# Substitutions in a nanobody against an ArsR/SmtB family regulator

The target is a bacterial metalloregulator, a transcription factor of the ArsR/SmtB family.

Target sequence: MQNEAALFKVLSDQTRLRMAVLLASHGETCVCRLAEALDEPDYKVSRHLGIMRSSGMVEARREGTWMYYKLVEPRHRLEECLQGCFRDCLAKHKTIKADMNRLEKATCAK

Starting nanobody, numbered sequentially along the chain: QVQLQESGGGLVQAGGSLRLSCAASGSISSNNMMGWYRQAPGKQREFVAISYFGKIYYAGSVKGRFTISRDNAKNTVYLQMNSLEPEDTAVYYCNVLVGEDDYWGQGTQVTVSA

Predicted structure:
Amino acid sequence: MQNEAALFKVLSDQTRLRMAVLLASHGETCVCRLAEALDEPDYKVSRHLGIMRSSGMVEARREGTWMYYKLVEPRHRLEECLQGCFRDCLAKHKTIKADMNRLEKATCAK
Amino acid sequence: QVQLQESGGGLVQAGGSLRLSCAASGSISSNNMMGWYRQAPGKQREFVAISYFGKIYYAGSVKGRFTISRDNAKNTVYLQMNSLEPEDTAVYYCNVLVGEDDYWGQGTQVTVSA
Repeated sequence: MQNEAALFKVLSDQTRLRMAVLLASHGETCVCRLAEALDEPDYKVSRHLGIMRSSGMVEARREGTWMYYKLVEPRHRLEECLQGCFRDCLAKHKTIKADMNRLEKATCAK
Repeated sequence: QVQLQESGGGLVQAGGSLRLSCAASGSISSNNMMGWYRQAPGKQREFVAISYFGKIYYAGSVKGRFTISRDNAKNTVYLQMNSLEPEDTAVYYCNVLVGEDDYWGQGTQVTVSA
């Protein structure tokens, strides 16, 4: 049960949970847009994404000065069910709706 | 496990420069987030700079004055601190993130006199 517990431990943080739902619903997203969606500084978002990447939950891709993240393709039934719950159960949560609205409006301007 | 050793701190006059080094022992890679935090007396530890996956982030208060760099062959991260101000006086801590766990050095004192 150690691997399963570690997965849920990563998701127990509200910021990481919100990002997981955004990535499940929106798809691959850059750090800047995630930071604007969450109303958090870029370095904090990047740090949380680092934790999620180390757990095997997300993949990172660098394109020039931009860093992009997406949920990994599910390898196990648990991962498939969790990503389905993100899209179907949590995407309607008022917090996620607000996050998604900011994500859609993100300009990544300083 | 990862062990971190900072060096390069000291006393400097305002406007001066220092270069901090942090050598990591143990199994880490260029994909592990490494960086610097600092703690002034009576204050909470605060973010200074991090390097992750080729990307660099700075605290607003040090941007343009401090430069983080990294030598992956030596598992070492550096902080070049220019145009130092008395407000930069703090213990500077090297940090590396492995999984969910933060590893910290013992800290190196930086003191900037007016």

All structures and effects of substitutions are inferred from computational predictions, not measured.

1. Does G54E cost us anything in predicted binding to the target? Result: No cost; the prediction is about the same. Binder position 54, in CDR2, gains an acidic side chain, but the nanobody has no reliable placement before or after, so contacts offer no explanation. The starting design remains the running best.

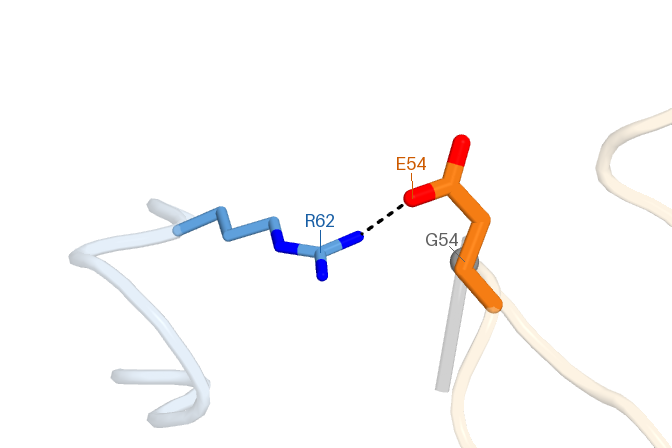
G54E near target Arg62, with the old side chain gray, the new one orange and target residues blue. Here and below, any dashes link polar atoms that lie close in one sampled model; only those that persist from model to model count as bonds in the text.

2. Does Y52F/F53H strengthen predicted binding to the target? Result: No, modelled binding gets weaker. The binder's CDR2 loses a hydroxyl at 52 and takes a more polar ring at 53. Neither design docks convincingly, and the two effects cannot be separated. Both substitutions are dropped.

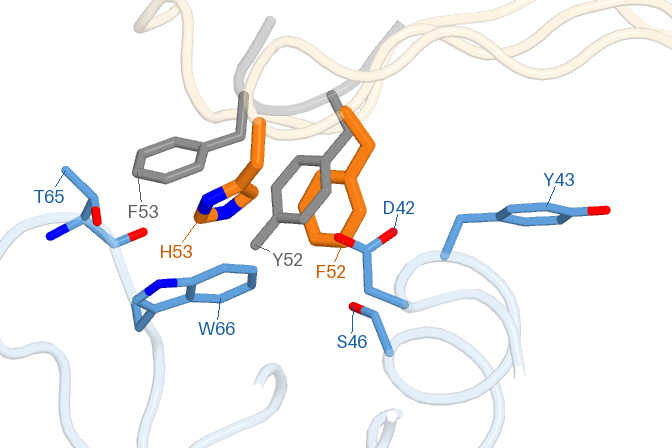
Y52F/F53H, with the old binder laid onto the new pose, near target Asp42, Tyr43, Ser46, Thr65 and Trp66.

3. How should the K55Q mutant be ranked against the running best in predicted binding? Result: Far above it. The nanobody now has a well-defined placement, in which its CDR2 Gln55 hydrogen-bonds to the backbone of target Thr65 and rests against target Met67. A neutral amide may suit this spot better than a positive charge, given the nearby target Arg62. K55Q is carried forward.

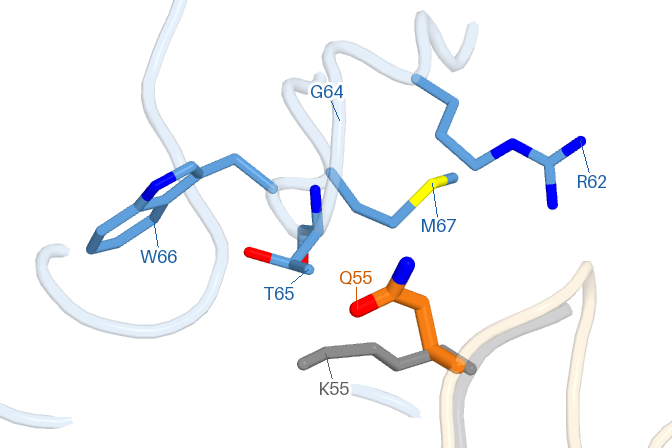
K55Q among target Arg62, Thr65, Trp66 and Met67.

4. Is the target expected to be bound less tightly after G99K? Result: No, about equally tightly in the prediction. Binder Gly99, in CDR3, only grazes target Ile51 and Ser54, and lysine does the same. There seems to be room for a long side chain but little for it to gain. Gly99 stays.

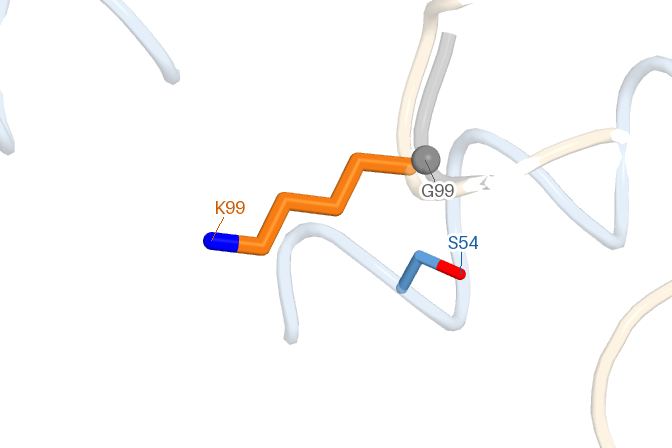
G99K beside target Ser54.

5. Does Y57N cost us anything in modelled binding? Result: Yes, the predicted loss is large. Binder Tyr57, in CDR2, lies against target Asp42, Tyr43 and Ser46; with asparagine, the nanobody has no dependable placement. A small amide probably cannot cover this helical surface as the broad ring does. Tyr57 stays.

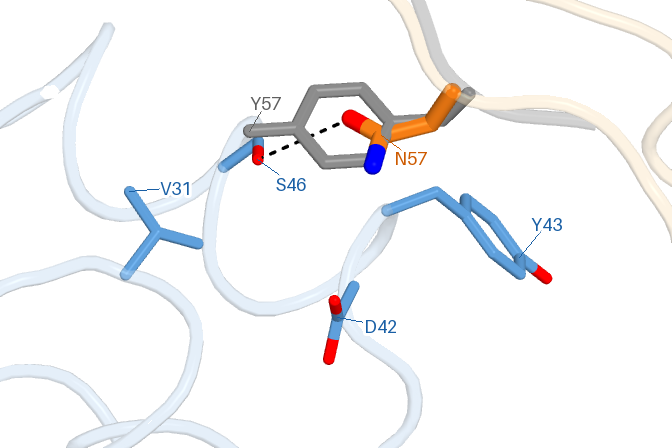
Y57N with target Val31, Asp42, Tyr43 and Ser46.

6. Does D102Y strengthen the nanobody's predicted binding? Result: No, computed binding gets much weaker. Binder Asp102, in CDR3, forms a salt bridge with target Arg47. Tyrosine has no negative charge to offer, and the docking becomes uncertain, suggesting that the charge pair helps anchor the complex. Asp102 stays.

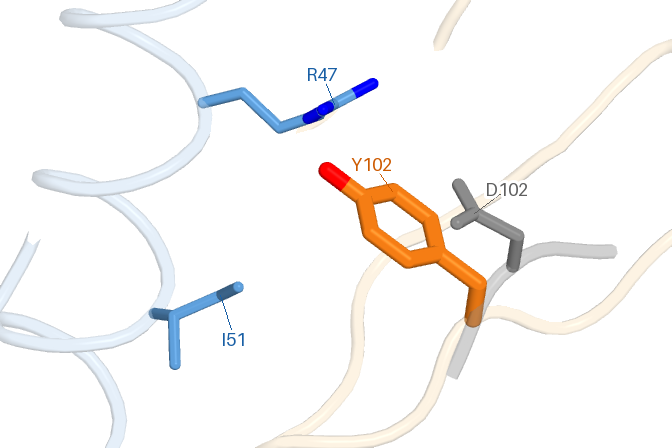
D102Y with target Arg47 and Ile51.

7. Where should the M33Y mutant rank against the running best in predicted binding? Result: Far below it. Binder Met33, in CDR1, sits against target Ser46 and Arg47, whereas the mutant finds no clear binding position. A bulky, rigid ring may not fit where flexible methionine can bend around the helix. The substitution is dropped.

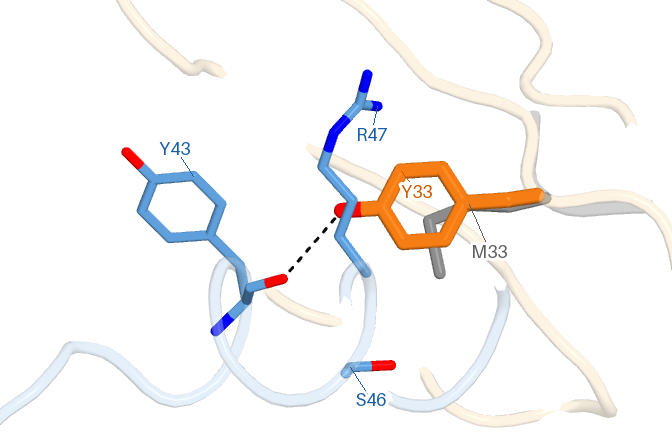
M33Y with target Tyr43, Ser46 and Arg47.

8. Will the target be bound less tightly in the model after M33E/Y57W? Result: Yes, predicted binding is far weaker. Binder Met33 and Tyr57 together cover target Asp42, Tyr43, Ser46 and Arg47, and the mutant cannot be placed reliably. Burying a charge at 33 or enlarging the ring at 57 could be responsible, but neither is tested alone. Both are dropped.

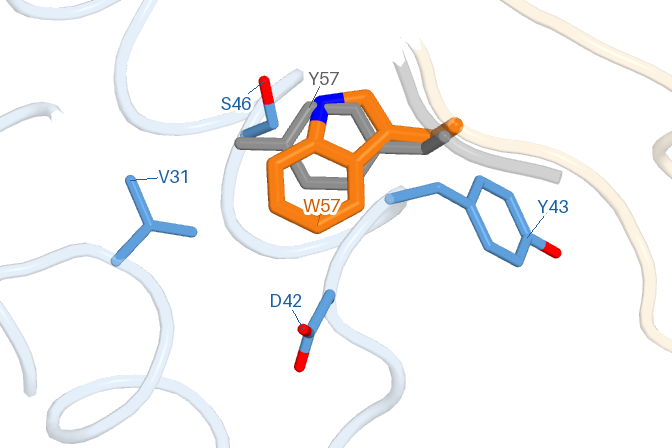
Y57W with target Val31, Asp42, Tyr43 and Ser46.

9. Does Q55H/E100W cost us any predicted binding? Result: Yes, a great deal. In the running best, Gln55 engages target Thr65 and Met67, while CDR3 Glu100 leans on target Ile51. With rings at both positions, no trustworthy arrangement emerges. Histidine may miss the backbone hydrogen bond, or tryptophan may crowd the interface. Neither is kept.

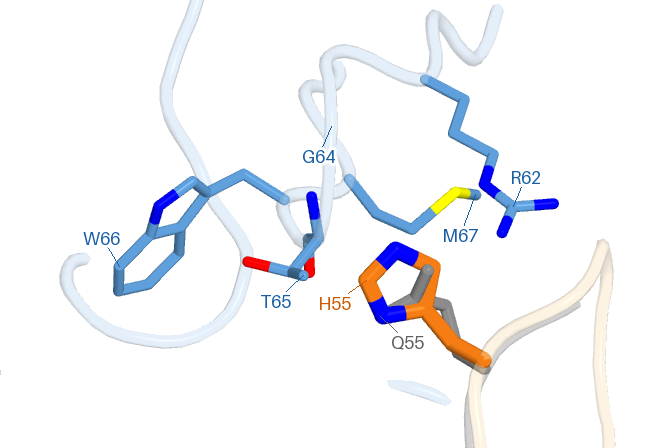
Q55H among target Arg62, Thr65, Trp66 and Met67.

10. Does M33V/Y52N strengthen modelled binding to the target? Result: Yes, it strengthens predicted binding. Binder Tyr52 lies on target Gly50 and hydrogen-bonds to target Arg53; Asn52 keeps a bond to Arg53 and adds bonds to the side chain and backbone of target Ser46. Binder Val33 gives up methionine's packing and only brushes target Arg47, Gly50 and Arg53. Elsewhere, the backbone of binder Asn31 gains a hydrogen bond to target Arg53, while target Arg47 gains a hydrogen bond from binder Asn95 and packing from binder Leu97. The smaller side chains may let the helix settle closer, though neither can be credited alone. Both are carried forward.

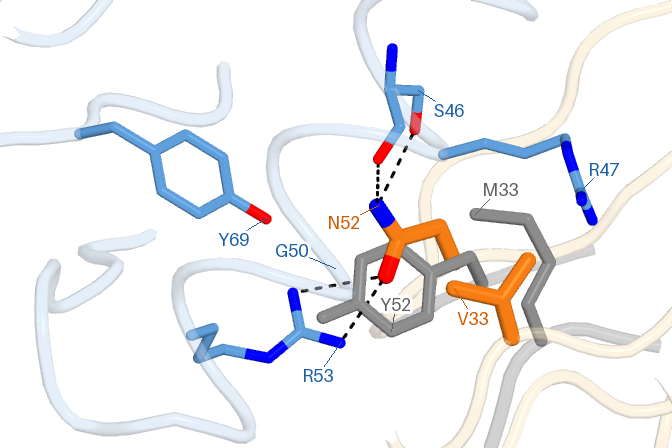
M33V/Y52N with target Ser46, Arg47, Gly50, Arg53 and Tyr69.

11. How should the N95E mutant be ranked against the running best in computed binding? Result: About level with it. In CDR3, the hydrogen bond from binder Asn95 to target Arg47 becomes a salt bridge. Binder Val33, Ile50 and Asn52 gain contacts with target Gly50, Arg47 and Tyr69, respectively. However, binder Gln55 loses its bond to target Thr65, and binder Glu100 its salt bridge with target Arg16. Gains and losses appear to cancel, and Asn95 stays.

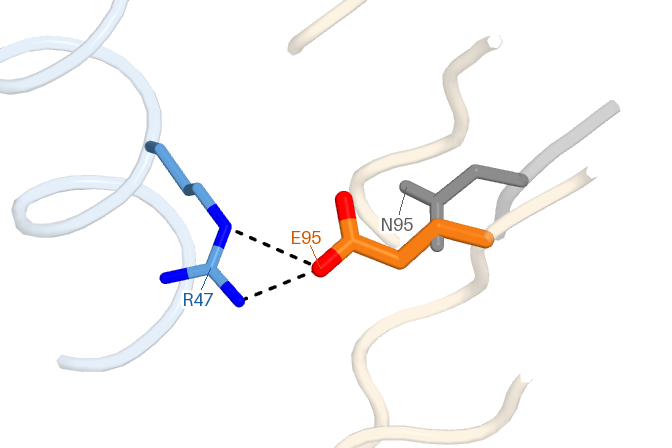
N95E beside target Arg47.

12. Is the target predicted to be bound less tightly after G99I/D102W? Result: Yes, much less tightly. Binder Gly99 only skims the target, but binder Asp102 pairs with target Arg47, and the double mutant has no settled placement. Loss of that charge is the likelier cause, by analogy with D102Y, although isoleucine may contribute. Both are dropped.

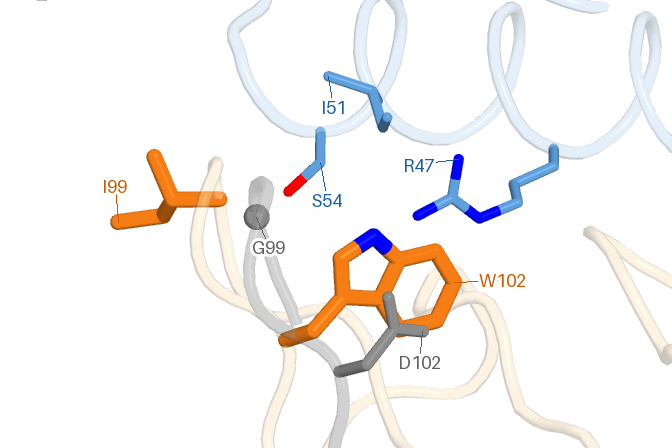
G99I/D102W with target Arg47, Ile51 and Ser54.

13. Does N95V cost us anything in predicted binding? Result: Yes, modelled binding falls sharply. Valine cannot reproduce the hydrogen bond from binder Asn95 to target Arg47 and makes no consistent contact. A new backbone bond from binder Gly99 to target Ser54 does not compensate. Since glutamate is tolerated, position 95 seems to need a polar partner for the arginine. Asn95 stays.

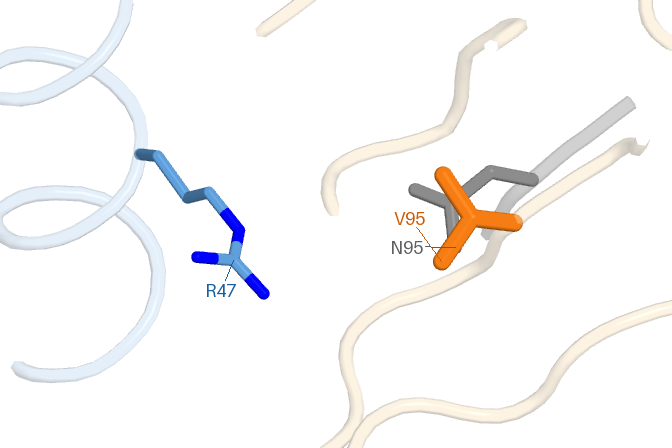
N95V beside target Arg47.

14. Does G99L strengthen computed binding to the target? Result: No, predicted binding stays about the same. Binder Leu99 rests against target Ser54, which glycine hardly reaches, but a small polar serine probably offers leucine little hydrophobic surface. The running best is unchanged.

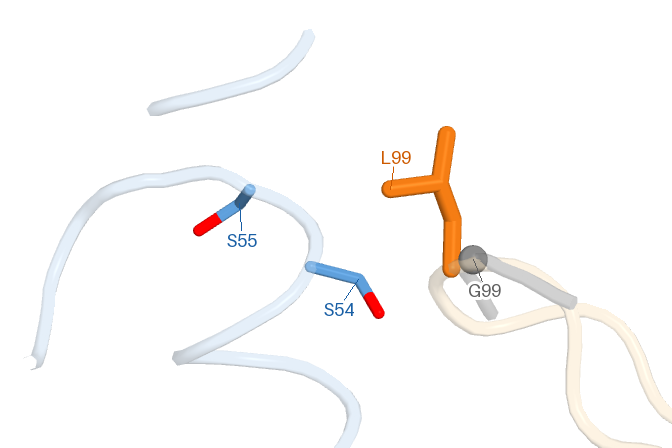
G99L with target Ser54 and Ser55.

15. Where should the F53L mutant rank against the running best in predicted binding? Result: Above it. Binder Phe53, in CDR2, contacts target Arg53, Ala60 and Met67, and its backbone hydrogen-bonds to target Arg62. Leucine retains only the packing against target Arg53 and the backbone bond, so the contacts do not explain the gain. F53L is carried forward.

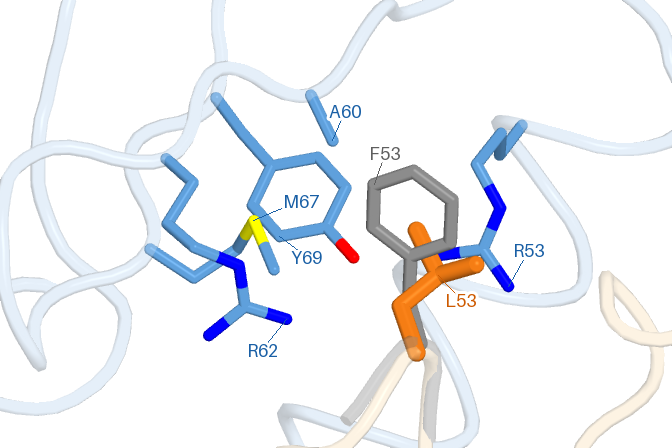
F53L with target Arg53, Ala60, Arg62, Met67 and Tyr69.

16. Will the target be bound less tightly in the model after I50D? Result: Yes, predicted binding is weaker. Binder Ile50, in CDR2, presses against target Tyr43, while aspartate only grazes that residue and target Arg47. The acid apparently sacrifices nonpolar packing without gaining a salt bridge. Ile50 stays.

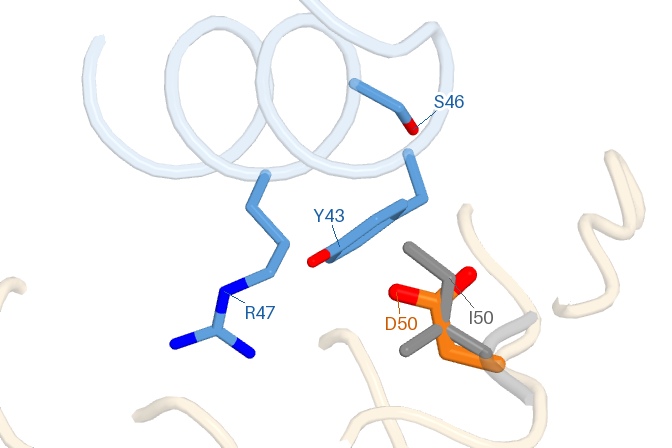
I50D with target Tyr43, Ser46 and Arg47.

17. Does G99R/D102E cost us anything in modelled binding? Result: No cost; predicted binding holds. Binder Glu102 preserves the salt bridge with target Arg47, suggesting that charge matters more than length there. The backbone of binder Arg99 bonds to target Ser54, and binder Asn52 to target Tyr69, but binder Glu100 loses its contacts with target Arg16 and Ile51. The exchange seems even, and neither substitution is kept.

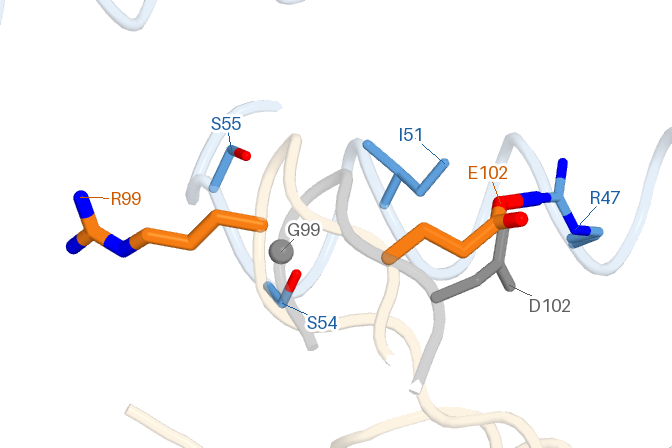
G99R/D102E with target Arg47, Ile51, Ser54 and Ser55.

The best design overall is M33V/Y52N/F53L/K55Q, which ranks far above the start in predicted binding and has a confidently modelled interface.

Final sequence: QVQLQESGGGLVQAGGSLRLSCAASGSISSNNVMGWYRQAPGKQREFVAISNLGQIYYAGSVKGRFTISRDNAKNTVYLQMNSLEPEDTAVYYCNVLVGEDDYWGQGTQVTVSA

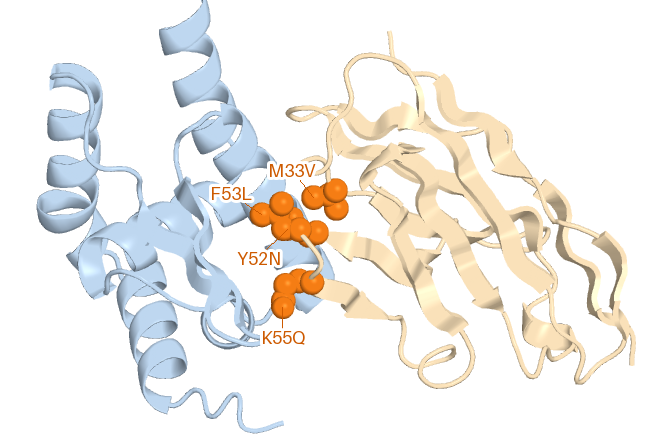
The whole final complex, with the target pale blue, the binder pale orange and side chains that differ from the start as orange spheres.

The predictions favor a binder that surrounds target Arg47 with an acid at 102, a hydrogen-bond acceptor at 95 and packing from Leu97. They also favor nonpolar and aromatic cover for target Tyr43, supplied by binder Ile50, Tyr57 and framework Phe47. Binder Glu100 extends the interface to target Lys9, Arg16 and Ile51.

In CDR2, the favored residues are neutral Gln55 against the backbone of target Thr65, leucine at 53 against target Arg53, and Asn52, introduced together with Val33, bonding to target Ser46 and Arg53. Binder position 99 accepts several side chains without clear benefit. The predictions argue against aromatic replacements at binder positions 33 and 102, a nonpolar valine at 95, aspartate at 50, and a small amide in place of the ring at 57.